# Fitting a minibinder to an Xre/MbcA/ParS-like toxin-binding domain

This site posed a problem of mixed chemistry: aliphatic and aromatic side chains lay among charged ones, across helices and loops. Covering such a surface means displacing water from nonpolar groups without stranding polar ones. The target was an antitoxin Xre/MbcA/ParS-like toxin-binding domain-containing protein from Pseudomonadaceae, and the binder was a helical miniprotein of 80 residues.

Target sequence: MDQSSAASSRSSNVAANPMQVLLNERVDPDDPLAVYRLIEVGLAPEDVLRLVDAVELLKDKAVLAKVIGMTERTLRHRAKAQRMALTSDQSSKVMRFAEILSKAEEVLGSREAAERWLVKPLFGFEGRTPLDLLCNSFGERMLEDLLTRIEFGVYQ

Starting binder sequence: GYDVKEYAKLNTDKQLEILKIMVKELSEMIKQGASEEAIQKLIQEIQEFFNLLLPKFMNEPDDEKRVEFKEFYYVFQLLQ

In silico complex, binder last:
Amino acid sequence: MDQSSAASSRSSNVAANPMQVLLNERVDPDDPLAVYRLIEVGLAPEDVLRLVDAVELLKDKAVLAKVIGMTERTLRHRAKAQRMALTSDQSSKVMRFAEILSKAEEVLGSREAAERWLVKPLFGFEGRTPLDLLCNSFGERMLEDLLTRIEFGVYQ
Amino acid sequence: GYDVKEYAKLNTDKQLEILKIMVKELSEMIKQGASEEAIQKLIQEIQEFFNLLLPKFMNEPDDEKRVEFKEFYYVFQLLQ
């Protein structure tokens, strides 16, 4: 259903980025207060499942557990029941993952390259991967800085 | 010290490995509390090697090698 993307100009609508997949027009990703409120309320399991279906890494049970702390089966059960939003903490972790994967996809040129990068140990971080660094806001900030430097050059 | 000018003549796989070794050594020296003089000497050698390699890696067709080169430089900056 991406054939209408010609009207979107250079938008990633044809190959919606992970943030667009997760947010599904519920909120404008460029409206930080709206995104903040969505995390506060908690992400719907169906939105998270849409992300899981779109991202090969999240089909690995160990990776999914690391990102949100629950199984795909639990997500599908909650979506079917239409009740149990993720907690604010879980929602923040999912949002952080989607945001970094979106930026990595943009910088590295494809979702496949971004997903490979997320699980490749970073030199100098004692065997930690980018995915491991997403455990807290300091790790996320370092990854954003790193991706910016990869995109714009070495001497910044 | 390191003979970075001779290393600049090697292929990119070897250059990335040598960069990794040098930056890892810097990290260990800082962690172990090596003298400021020794740390600064290694920093200068690493920076010289990066400067010699920059044109080559900016034109490197293998995207993963270009990313790895930039990752090593990022870690080198964090250590300073």

All structures were predicted, and every binding outcome was computed from their interfaces rather than measured. Each round made substitutions in the parent, meaning the best binder up to that point.

## Round 1: p.Lys20Asp and p.Val75Leu

Together, p.Lys20Asp and p.Val75Leu came out behind the starting design in the prediction. Binder Lys20 in helix 2 and Val75 in helix 4 had both rested against target loop residue Phe123. The variant could not be placed reliably, so the charge reversal, the larger aliphatic side chain or both could have been responsible. Neither was kept.

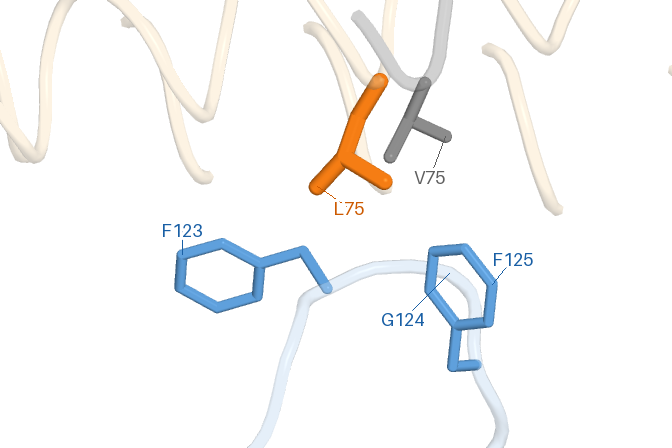
The p.Val75Leu site, with the old side chain in gray, the new one in orange, and target Phe123, Gly124 and Phe125 in blue. Only one of the repeated predictions is pictured each time, with dashes for its possible hydrogen bonds; the text goes by what most predictions agree on, which may be fewer bonds.

## Round 2: p.Lys24Asn

The p.Lys24Asn variant scored about level with the parent. In helix 2, asparagine lay against target Phe123 as lysine had, suggesting that this contact did not require a positive charge. Binder Lys70 lost its contact with target Val154 at no evident cost. The starting design remained the parent.

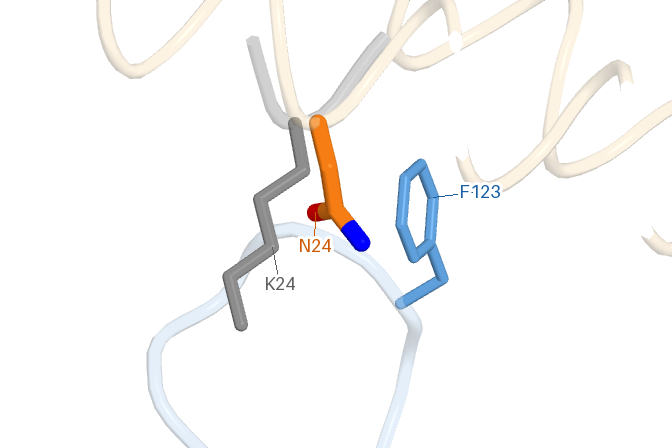
The p.Lys24Asn substitution beside target Phe123.

## Round 3: p.Phe72Ile

With p.Phe72Ile, the modelled interaction became much stronger. Both side chains met target Phe123 from helix 4. Nearby, binder Val75 gained contact with target Gly124, while binder Lys70 lost target Val154. The smaller, branched isoleucine may have let the helix settle more closely against the loop, although these modest shifts did not fully explain so large a gain. This variant became the parent.

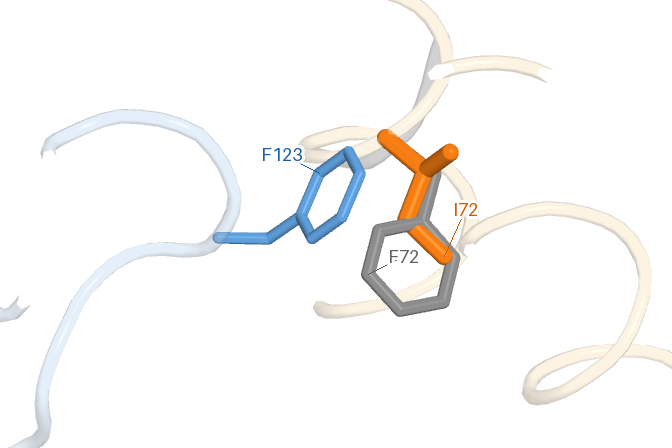
The p.Phe72Ile substitution with target Phe123.

## Round 4: p.Val67Phe and p.Val75Met

Combining p.Val67Phe and p.Val75Met was predicted to impair binding severely. In helix 4, Val67 had touched target Ile150, and phenylalanine additionally reached target Val107, Leu108, Trp117 and Leu147. Binder Met75 retained valine's contacts with target Phe123, Gly124 and Phe125.

The wider contacts did not explain the loss. Crowding by either larger side chain was a possible cause, and both valines were retained.

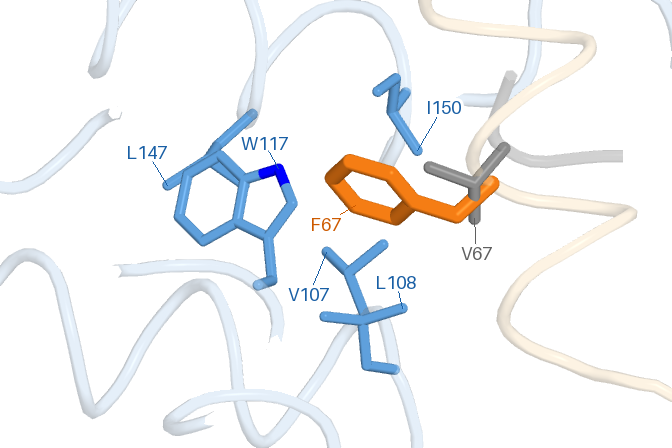
The p.Val67Phe substitution among target Val107, Leu108, Trp117, Leu147 and Ile150.

## Round 5: p.Leu54Ile and p.Gln77Ser

The predicted effect of p.Leu54Ile with p.Gln77Ser was roughly neutral. In helix 3, Leu54 had leaned on target Tyr155, whereas isoleucine found no consistent partner. In helix 4, Ser77 preserved glutamine's hydrogen bond to target Arg149, and binder Tyr73 picked up target Gln156. The lost contact was perhaps unimportant, or offset. The parent was unchanged.

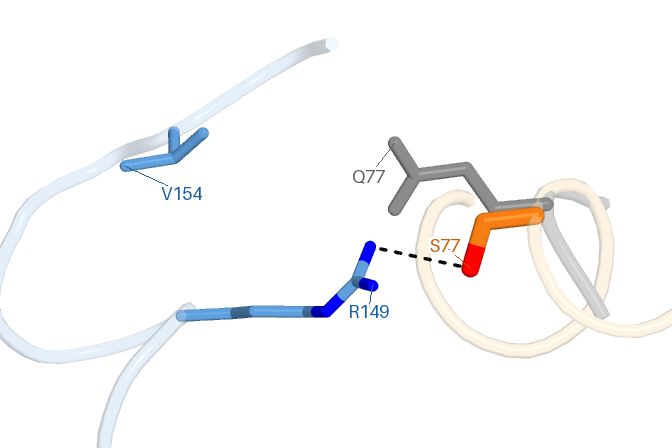
The p.Gln77Ser substitution near target Arg149 and Val154.

## Round 6: p.Tyr74Lys

The p.Tyr74Lys variant scored far below the parent and was dropped. From helix 4, Tyr74 had hydrogen-bonded to the backbone of target Met142 and lain against target Asp145, Leu146 and Arg149. With lysine, no dependable binding arrangement emerged. A flexible, charged chain probably could not replace a broad ring that offered both packing surface and a firmly positioned hydroxyl.

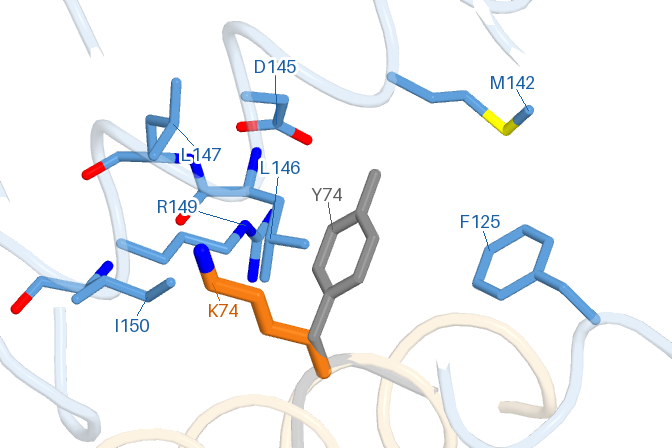
The p.Tyr74Lys variant laid onto the parent's pose, with target residues including Met142, Asp145, Leu146 and Arg149.

## Round 7: p.Lys24Asn and p.Glu71Asn

The modelled interaction weakened with p.Lys24Asn and p.Glu71Asn. Binder position 24 stayed against target Phe123. In helix 4, Glu71 had hydrogen-bonded to target Trp117 and touched target Leu122 and Leu146; asparagine exchanged these contacts for a hydrogen bond to the target's Phe123 backbone. Since p.Lys24Asn had been neutral in an earlier parent, position 71 seemed the likelier cause. The pair was discarded.

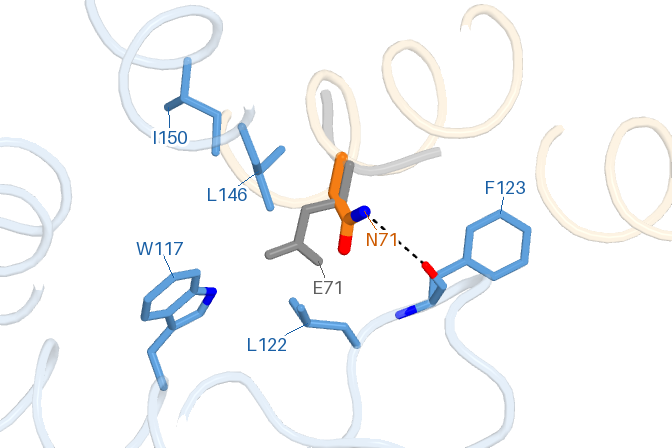
The p.Glu71Asn substitution with target Trp117, Leu122, Phe123, Leu146 and Ile150.

## Round 8: p.Val75Lys

The p.Val75Lys substitution had a large negative predicted effect. Binder Val75 had nestled against the target loop at Phe123, Gly124 and Phe125, and the lysine variant's placement was uncertain. This largely nonpolar spot plausibly had neither room for a long side chain nor a partner for its charge. Valine stayed.

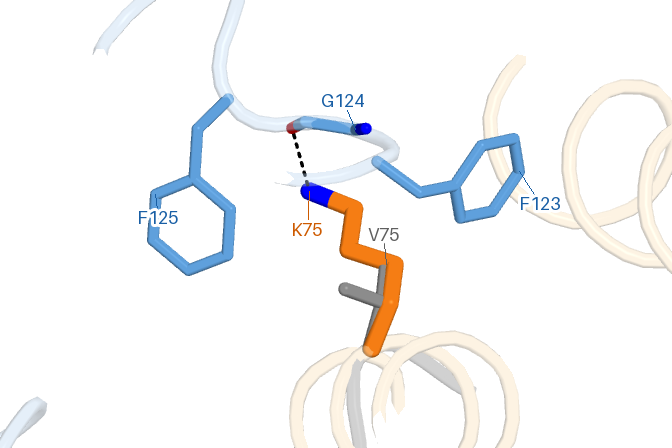
The p.Val75Lys substitution beside target Phe123, Gly124 and Phe125.

## Round 9: p.Glu71Asn

Alone, p.Glu71Asn came out behind in the prediction and was not kept. Asparagine again bonded to the backbone of target Phe123, giving up target Trp117, Leu122 and Leu146, while binder Leu54 lost target Tyr155. The substitution was thus unfavorable without any change at binder position 24. Its short, polar side chain may have offered the target leucines too little nonpolar surface.

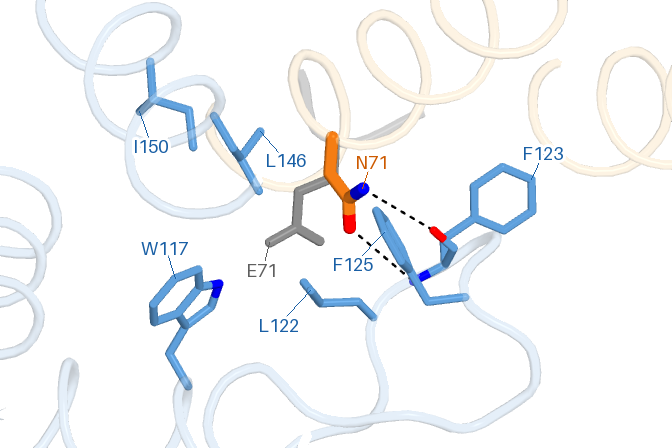
The p.Glu71Asn substitution amid target Trp117, Leu122, Phe123, Phe125, Leu146 and Ile150.

## Round 10: p.Asp63Pro and p.Leu78Lys

The pair p.Asp63Pro and p.Leu78Lys was predicted to improve binding, and both were carried forward. Binder Asp63 had lacked a stable target contact, whereas proline, often tolerated at the start of a helix, met target Leu108. Farther along helix 4, Leu78 had only grazed target Phe125, and lysine formed a salt bridge with target Asp145.

Binder Tyr74 also gained contact with target Phe125 and switched its hydrogen bond from the target's Met142 backbone to Asp145. Added packing and charge pairing could each have helped, but their contributions were not separated.

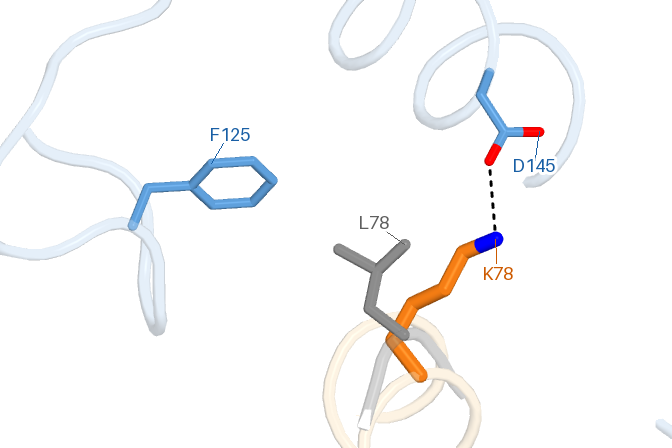
The p.Leu78Lys substitution with target Phe125 and Asp145.

## Round 11: p.Glu71Gln

Predicted binding was essentially unchanged by p.Glu71Gln. The binder's glutamate had hydrogen-bonded to target Trp117; glutamine instead bonded to the backbone of target Phe123 and touched target Leu146. Neither the charge nor the tryptophan bond appeared essential, and an extra methylene may explain why glutamine was tolerated better than asparagine. The parent stayed as it was.

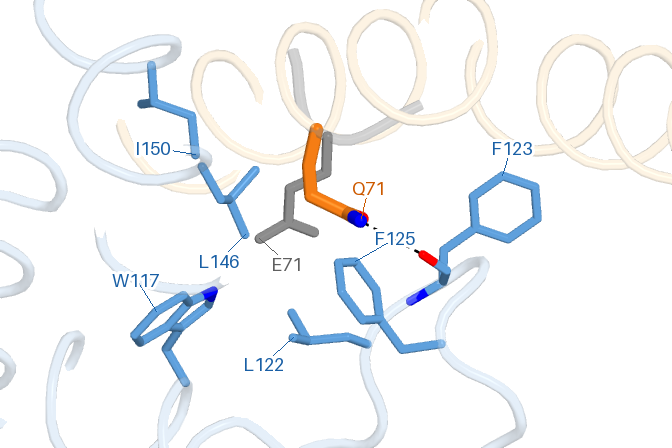
The p.Glu71Gln substitution among target Trp117, Leu122, Phe123, Phe125, Leu146 and Ile150.

## Round 12: p.Lys24Tyr and p.Lys78Arg

A variant carrying p.Lys24Tyr and p.Lys78Arg scored below the parent and was set aside. Binder Tyr24 only skimmed target Phe123, as lysine did in this parent. Binder Arg78 lost the salt bridge to target Asp145 and merely brushed target Phe125 and Met142. The missing ion pair was a plausible cause, though a cost from tyrosine could not be excluded.

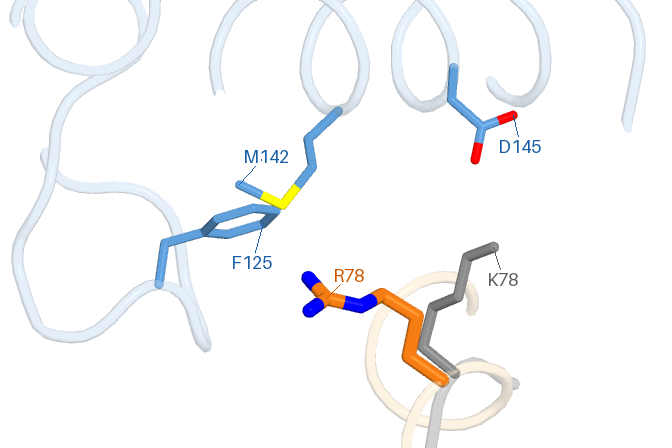
The p.Lys78Arg substitution near target Phe125, Met142 and Asp145.

## Round 13: p.Lys20Gln

With p.Lys20Gln, the prediction ended in a near tie. Glutamine preserved lysine's contact from helix 2 to target Phe123, suggesting that a positive charge was dispensable here too. The substitution was not carried forward.

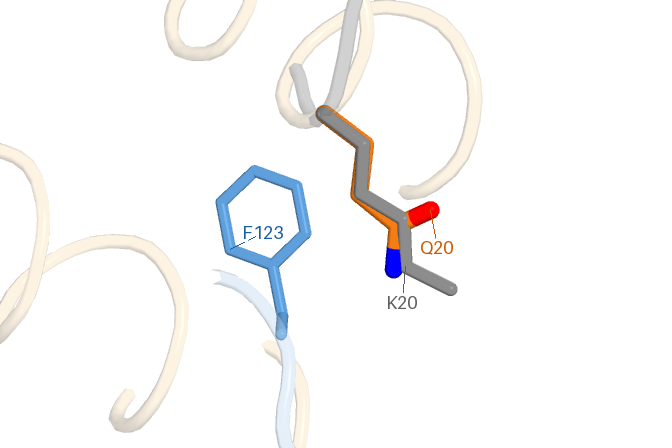
The p.Lys20Gln substitution next to target Phe123.

## Round 14: p.Lys24Asn and p.Glu71Val

Together, p.Lys24Asn and p.Glu71Val came out ahead in the prediction, giving a new parent. Binder Asn24 made fuller contact with target Phe123 than lysine had. Binder Val71 gave up glutamate's hydrogen bond to target Trp117 and sat against target Leu122 and Leu146, while binder Val67 gained contact with that tryptophan.

Valine probably suited the leucines and avoided the cost of burying a carboxylate. The earlier neutrality of p.Lys24Asn supported this reading, but p.Glu71Val was not tested alone, so the gain belonged to the pair.

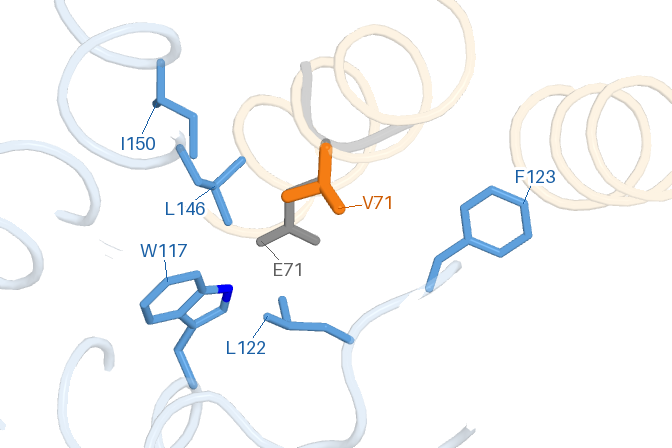
The p.Glu71Val substitution with target Trp117, Leu122, Phe123, Leu146 and Ile150.

## Round 15: p.Val23Tyr and p.Lys70Trp

The modelled interaction held about steady with p.Val23Tyr and p.Lys70Trp. In helix 2, tyrosine kept valine's contact with target Phe123. In helix 4, tryptophan stayed against target Ile150 and reached target Gly153, but lost lysine's hydrogen bond to the backbone of that isoleucine. Extra packing may have balanced the lost bond. Neither substitution was adopted.

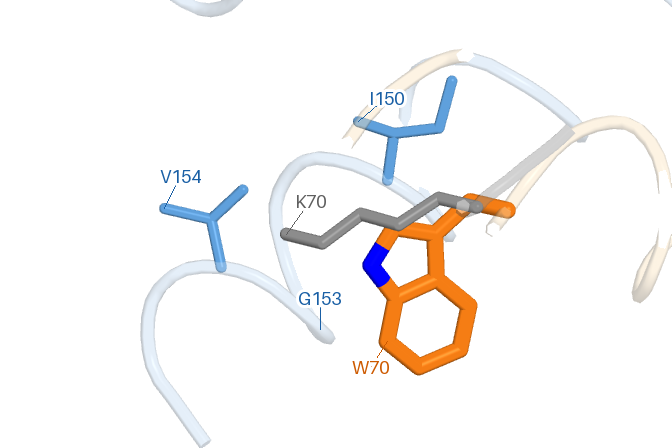
The p.Lys70Trp substitution beside target Ile150, Gly153 and Val154.

## Round 16: p.Asn24Glu and p.Val71Arg

The predicted effect of p.Asn24Glu with p.Val71Arg was strongly negative, and the parent was retained. Binder Asn24 had contacted target Phe123, and binder Val71 had met target Leu122 and Leu146. The variant yielded no trustworthy pose. A bulky, charged arginine beside the leucines seemed the likelier problem, although the glutamate could have contributed.

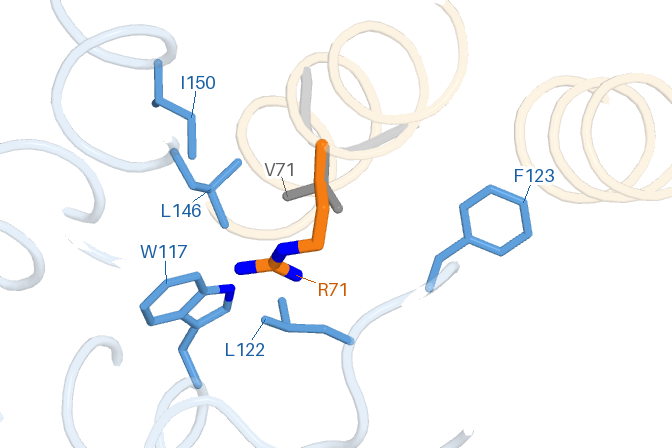
The p.Val71Arg site in the variant laid onto the parent's pose, with target Trp117, Leu122, Phe123, Leu146 and Ile150.

## The final design and what the predictions favored

The best design came from round 14 and carried p.Lys24Asn, p.Asp63Pro, p.Glu71Val, p.Phe72Ile and p.Leu78Lys. It scored far above the start, and its interface was predicted with confidence.

Final binder sequence: GYDVKEYAKLNTDKQLEILKIMVNELSEMIKQGASEEAIQKLIQEIQEFFNLLLPKFMNEPDPEKRVEFKVIYYVFQKLQ

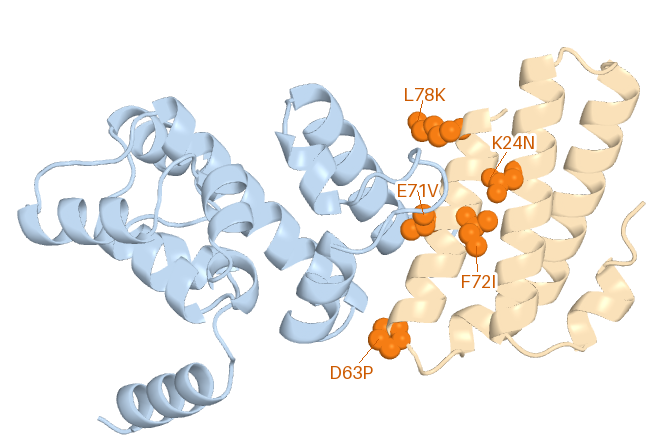
The whole final complex, with the target in pale blue, the binder in pale orange and side chains that differ from the start as orange spheres.

Binder helix 4 carried most of the interface. The predictions favored compact aliphatic side chains along it: Val67 against target Leu108, Trp117 and Ile150, Val71 against target Leu122 and Leu146, and the binder's Ile72 and Val75 against the target's Phe123 loop. At binder position 74 they favored tyrosine, which combined ring packing with a hydrogen bond to target Asp145.

Around this core, binder Pro63 and Lys78 were favored as a pair, meeting target Leu108 and Asp145 respectively. Binder Glu64 formed a salt bridge with target Arg116 but was never varied. Binder positions 20, 23 and 24, around target Phe123, tolerated some change, as did binder position 70.

The predictions argued against lysine at binder positions 74 and 75, asparagine at 71 and phenylalanine at 72. Paired substitutions also cautioned, less conclusively, against extra bulk at 67 or 75 and arginine at 71 or 78. Overall, they favored a closely fitted nonpolar core, with charges kept at the edges beside complementary partners.